# Editing a nanobody against a DUF1902 domain-containing protein

The target is a DUF1902 domain-containing protein from Devosiaceae. Its binding site spans strands that expose arginine and hydrophobic side chains, together with loops rich in acidic residues.

Target sequence: MSHFRTFTGDEPAGTIIVRLVSGEDGPRAFIRQVSDPSDEAEESIEQSEQLAVEEALALARNKAANIEGGAEIVIDLGPEAEWDERWGRLA

Starting nanobody: EVQLVESGGGLVQAGGSLRLSCAASGSISRIYVMGWYRQAPGKQRVVVASIFSSGTTFYSNSVKGRFTISRDNAKNTVYLQMNSLKPEDTAVYYCWLFGSGFRDYWGQGTQVTVSS

A model of the two together, with the target as the first chain:
């Protein structure tokens, strides 16, 4: 069972954020990475589409695995978005 | 502080068109995605169209092929062209911006009413 924590806004550079949004066709998500504060012009992961939540989580795991030293994945519940425990435990 | 100002809502007959506009102003260091939510009476507010800084778009299934989202980056303005409107599109439409600091900004909402 996967375990995730909720985004707090203080995450270190490199952290992968999965942002959930409430959609007409069910929950969706998109991915963001916390950028280095000194490099506001660059992002290491382009947020290019809204995906089904399971697809976004799979993509986030793949991208985290390709980052040197690994990266934490945290969940950001957007407006009216709800977590489903089928995706894992959210603390 | 960022302010979003919507315009373009109103009353229209089924089959008609409307174009919504949303201008973002204030201290905006970076915009990651802008879009439109809508809230029909008694329902939760849900995203129907969004456009990322890359230009990539998303549409809910019910609006694909009828709605087109676009963005003028120089003006920090997003547009929603709504064609072939149906009574089920009746809702308050909210402009939405997700930007630096992982902050959400919302417009005041603009009513769209589609009569049969």

Numbering is sequential along each chain and follows no antibody scheme. All structures and binding outcomes are computed and await experimental testing.

In the starting model, the nanobody's framework lies along target S22 to D25 and reaches P79 and E80. Its binding loops, CDR1 to CDR3, gather around target R19, F30, R32 and Q47 to Q50. Every edit is made in the binder.

## Candidate 1: V33L, F98W

Next to the starting design, the V33L/F98W variant is predicted to bind far worse. Binder V33 in CDR1 and F98 in CDR3 both rest against target F30, with F98 also meeting R19. Enlarging both may crowd this patch, although the variant cannot be placed reliably.

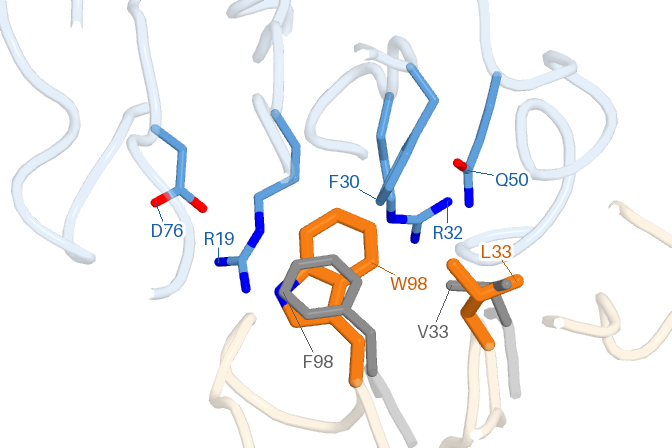
F98W and V33L near target R19, F30 and R32, with old side chains in gray, new ones in orange and target residues in blue. These views use one predicted model apiece and draw its polar contacts as dashes; some don't hold up in repeat predictions, and the text doesn't count them.

## Candidate 2: R30K, Y32L, D104W

With the running best, still the starting design, as the baseline, R30K/Y32L/D104W sharply lowers predicted affinity. Binder R30 and D104 originally form salt bridges with target E43 and R19, while binder Y32 hydrogen-bonds to target R32. The new contacts are uncertain, but leucine lacks the hydroxyl and tryptophan the negative charge.

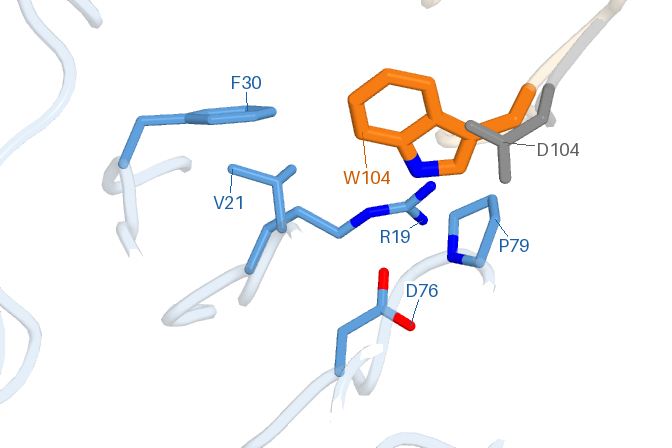
D104W, overlaid on the earlier pose, near target R19 and P79.

## Candidate 3: S54G, T56I, F98G

In the model, S54G/T56I/F98G renders the binder less sticky toward the target. In CDR2, S54 grazes target S48 and T56 hydrogen-bonds to its backbone. No dependable pose emerges; losing the threonine hydroxyl and the ring that covers target R19 and F30 could both contribute.

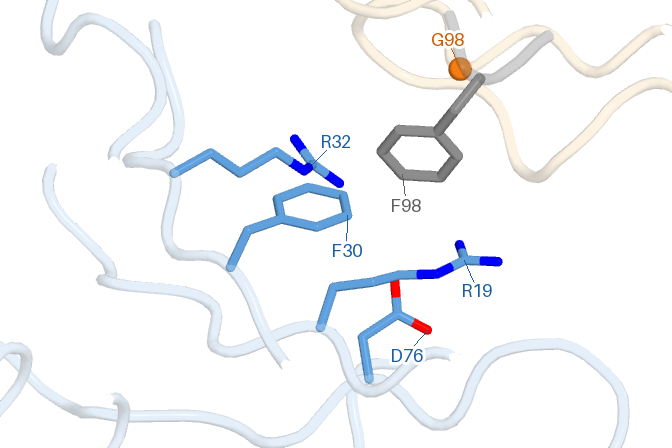
F98G near target R19, F30 and R32.

## Candidate 4: F52L, F98L

For mutant F52L/F98L, computed target binding is greatly diminished. Binder F52 in CDR2 spans target F30 and Q47 to Q50, and F98 also meets F30. Leucines may cover this surface less well than flat rings, though their placement is unresolved.

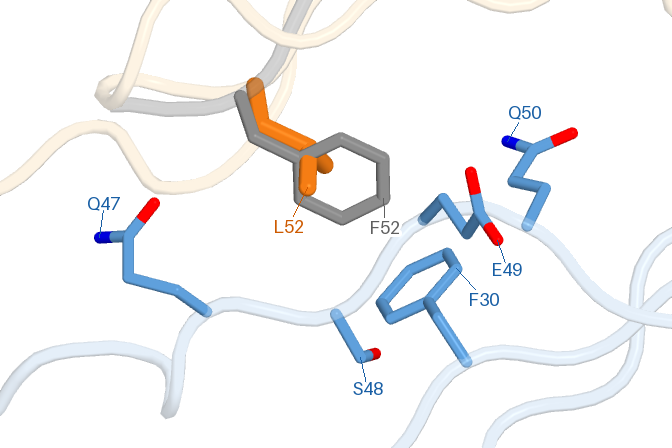
F52L near target F30 and Q47 to Q50.

## Candidate 5: R30Q, S54A, D104E

The prediction suggests that R30Q/S54A/D104E binds much less strongly than the running best. Glutamine removes the CDR1 charge paired with target E43, alanine drops a hydroxyl near target S48, and glutamate lengthens the partner of target R19. Disturbed salt bridges are plausible, but no trustworthy structure confirms them.

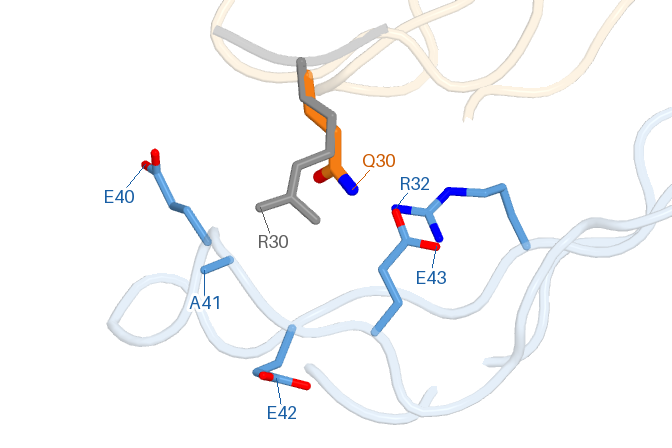
R30Q, overlaid on the earlier pose, near target E40 and E43.

## Candidate 6: V33I, S54D

Compared with the running best, V33I/S54D is judged worse in predicted binding. Isoleucine adds bulk where valine meets target F30, and aspartate brings negative charge toward the acidic loop around target S48. Either could interfere, but the pose is uncertain. The starting design remains the running best.

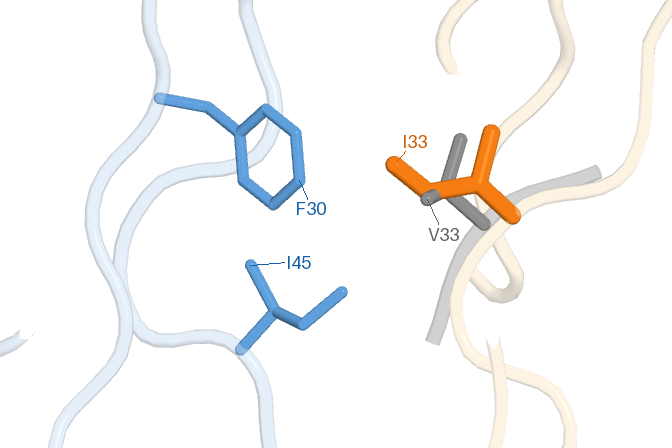
V33I near target F30 and I45.

## Candidate 7: F98Y, G99T

Next to the running best, the F98Y/G99T variant is predicted to bind better. Binder Y98 keeps the ring contacts with target R19 and F30 and adds packing and a hydrogen bond to target R32. Binder G99 had no stable contact, whereas the backbones of T99 and S100 now bond to that same arginine. Replacing flexible glycine may help CDR3 hold this shape. Both edits are carried forward.

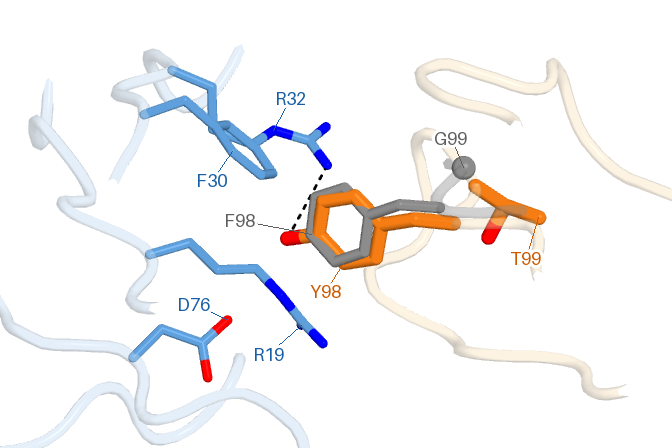
F98Y and G99T near target R19, F30 and R32.

## Candidate 8: Y32F, S50K, F102P

Against the running best, Y32F/S50K/F102P greatly lowers computed affinity. Beforehand, binder Y32 lies against target F30 and R32, binder S50 bonds to target Q50, and binder F102 covers target F7, I17 and R32. With no reliable pose, a bulky lysine and a proline that removes the ring and constrains CDR3 are only possible causes.

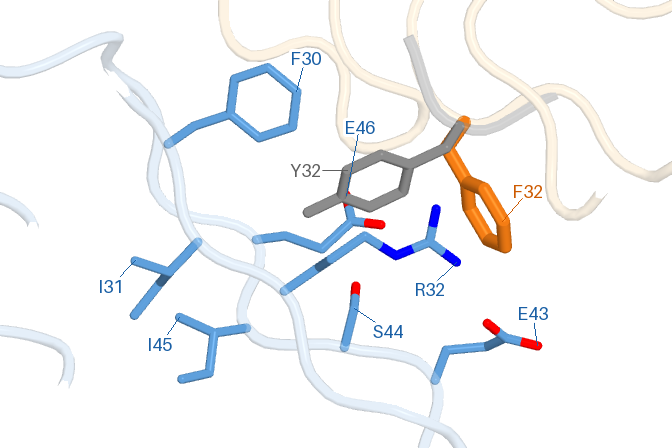
Y32F, overlaid on the earlier pose, near target F30, R32 and E46.

## Candidate 9: S100T, D104G

As modelled, S100T/D104G leaves the binder far less sticky. Binder S100 bonds to target R32 through its backbone, which threonine could in principle preserve, but glycine cannot keep the salt bridge to target R19. The resulting arrangement is unclear.

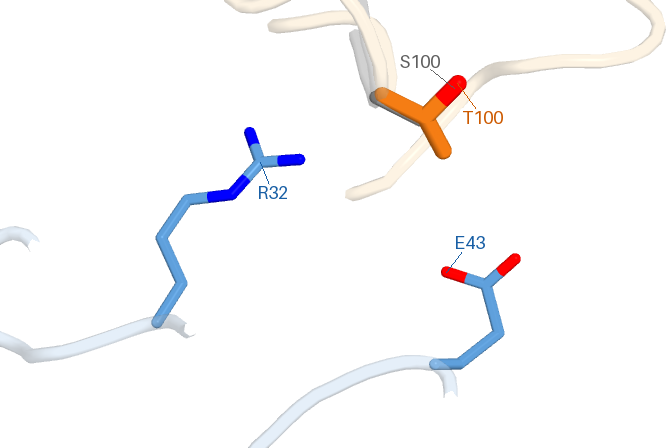
S100T, overlaid on the earlier pose, near target R32 and E43.

## Candidate 10: Y32F, S50D, F58L

For mutant Y32F/S50D/F58L, predicted binding is sharply diminished. Besides removing a CDR1 hydroxyl, the edits alter CDR2 partners of target Q50: hydrogen-bonding S50, and F58, which also leans on target R28. Added charge and a lost ring may suit this patch poorly, though the new contacts cannot be established.

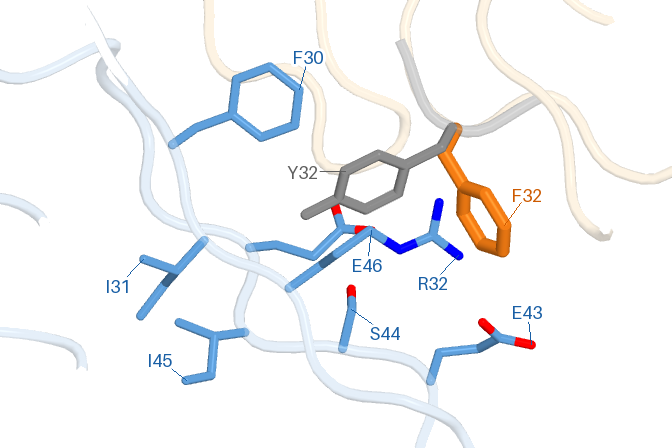
Y32F, overlaid on the earlier pose, near target F30, R32 and E43.

## Candidate 11: S53N, D104R

The computation suggests that S53N/D104R binds much less strongly than the running best. Binder S53 only brushes target E46, while D104R reverses the charge facing target R19. Repulsion is a reasonable inference, although no pose is secure. Candidate 7 remains the running best.

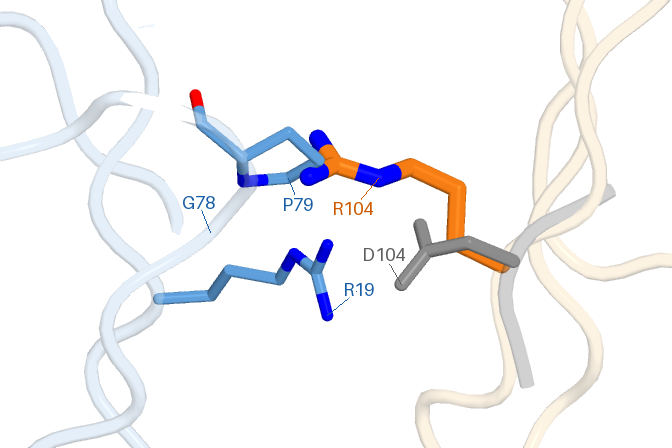
D104R, overlaid on the earlier pose, near target R19 and P79.

## Candidate 12: F52S, T56S, F102Y

Set against the running best, F52S/T56S/F102Y is judged better in predicted binding. Binder S52 gives up the contact with target F30, and S56 only skims target S48. Binder Y102 covers target F7, I17 and R32 as phenylalanine did, and framework R45 gains packing against target E80. These contacts do not readily explain the gain. All three edits are kept.

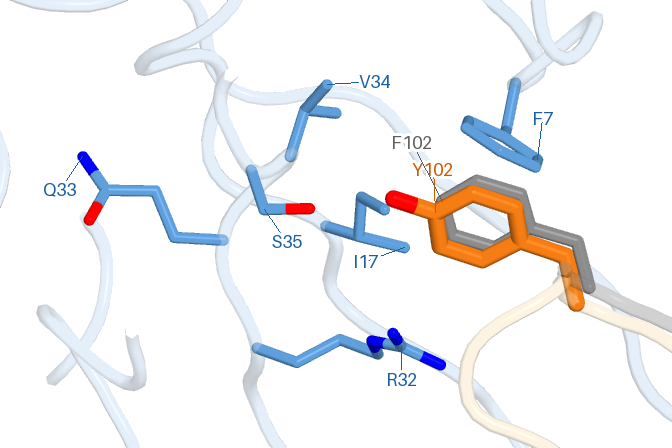
F102Y near target F7, I17 and R32.

## Candidate 13: Y32W, Y102F

Next to the running best, the Y32W/Y102F variant is expected to bind far worse. Binder W32 keeps target R32 but loses F30, and binder F102 keeps target F7 and I17 but loses R32. Binder Y98 and T99 also lose their hold on that arginine, suggesting that the pair of edits disturbs the surrounding network.

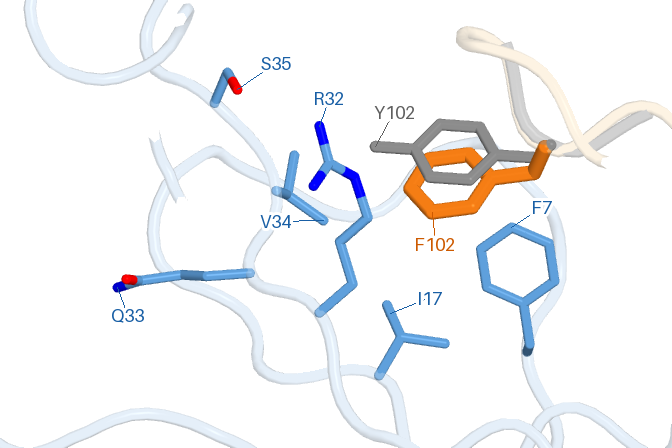
Y102F near target F7, I17 and R32.

## Candidate 14: Y32F, S100E

With candidate 12 still the baseline, Y32F/S100E lowers predicted affinity. Binder F32 retains target F30 and R32 and adds E46. Binder E100 preserves the backbone bond to target R32 but sits close to target E46, so repulsion between the acids may be responsible. Neither edit is kept.

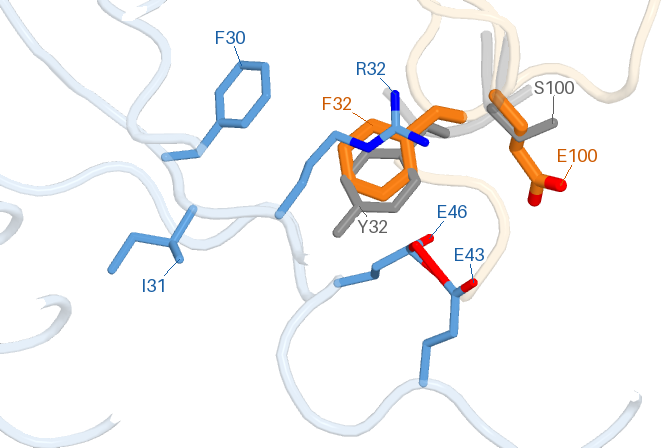
Y32F and S100E near target F30, R32 and E46.

## Candidate 15: V33L, S56T, F58Q

In the model, V33L/S56T/F58Q renders the binder stickier. Binder V33 has no stable contact by this stage, and the longer leucine reaches target F30. Binder T56 makes no lasting contact, Q58 keeps target Q50 while releasing R28, and framework V47 gains target V21. V33L also appeared in unfavorable candidate 1, so its value may depend on its neighbors, or F98W may have dominated there. All three edits are carried forward.

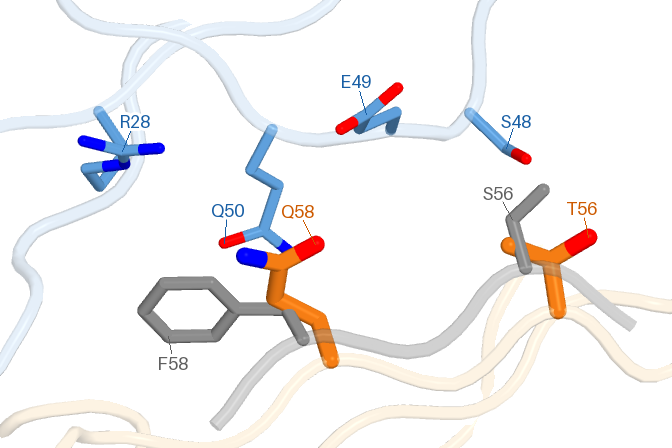
F58Q and S56T near target R28, S48 and Q50.

## Candidate 16: T56L, S100N

For mutant T56L/S100N, computed target binding is enhanced. Unlike threonine, binder L56 lies against target E46 and E49, probably along their nonpolar stems. Binder N100 keeps the backbone bond to target R32 without adding charge. Binder Q58 gains a hydrogen bond to the target Q50 backbone, and framework R45 exchanges packing against target E80 for a salt bridge and a backbone hydrogen bond. Both edits are kept.

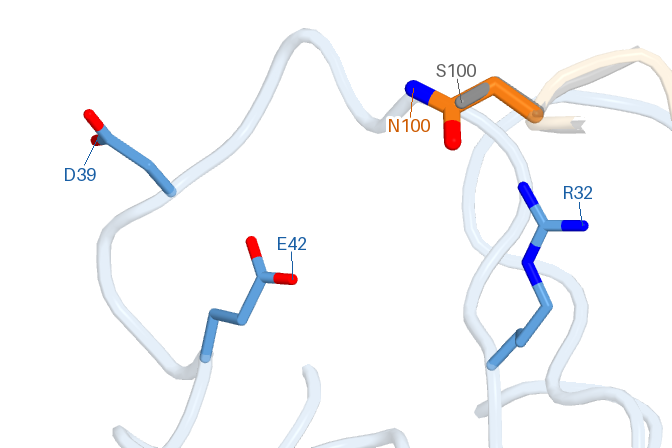
S100N near target R32, D39 and E42.

## The final design and what the target favors

Candidate 16 is the overall best and is predicted to bind far better than the start. It carries V33L, F52S, T56L, F58Q, F98Y, G99T, S100N and F102Y.

Final sequence: EVQLVESGGGLVQAGGSLRLSCAASGSISRIYLMGWYRQAPGKQRVVVASISSSGLTQYSNSVKGRFTISRDNAKNTVYLQMNSLKPEDTAVYYCWLYTNGYRDYWGQGTQVTVSS

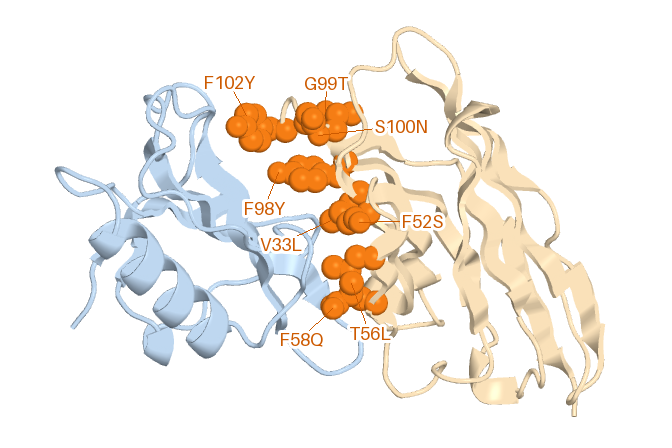
The final complex, with the target in pale blue, the binder in pale orange and side chains that differ from the start as orange spheres.

Because every candidate combines edits, preferences at single positions are inferences. The predictions favor tyrosines at binder 32, 98 and 102, surrounding target R32 and covering the neighboring hydrophobic surface, with backbone bonds to that arginine from binder 99 and an uncharged 100. They favor aspartate at 104 opposite target R19, leucine at 33 against target F30, leucine at 56 against target E46 and E49, and neutral polar residues at 50 and 58 for target Q50. The unedited framework supplies the contacts with target V21 to D25 and E80.

The predictions argue against replacing binder D104, placing an acid at 100, adding charge at 50, or removing the ring at 102. They also disfavor every tested combination that replaces binder Y32 or puts glycine, leucine or tryptophan at 98.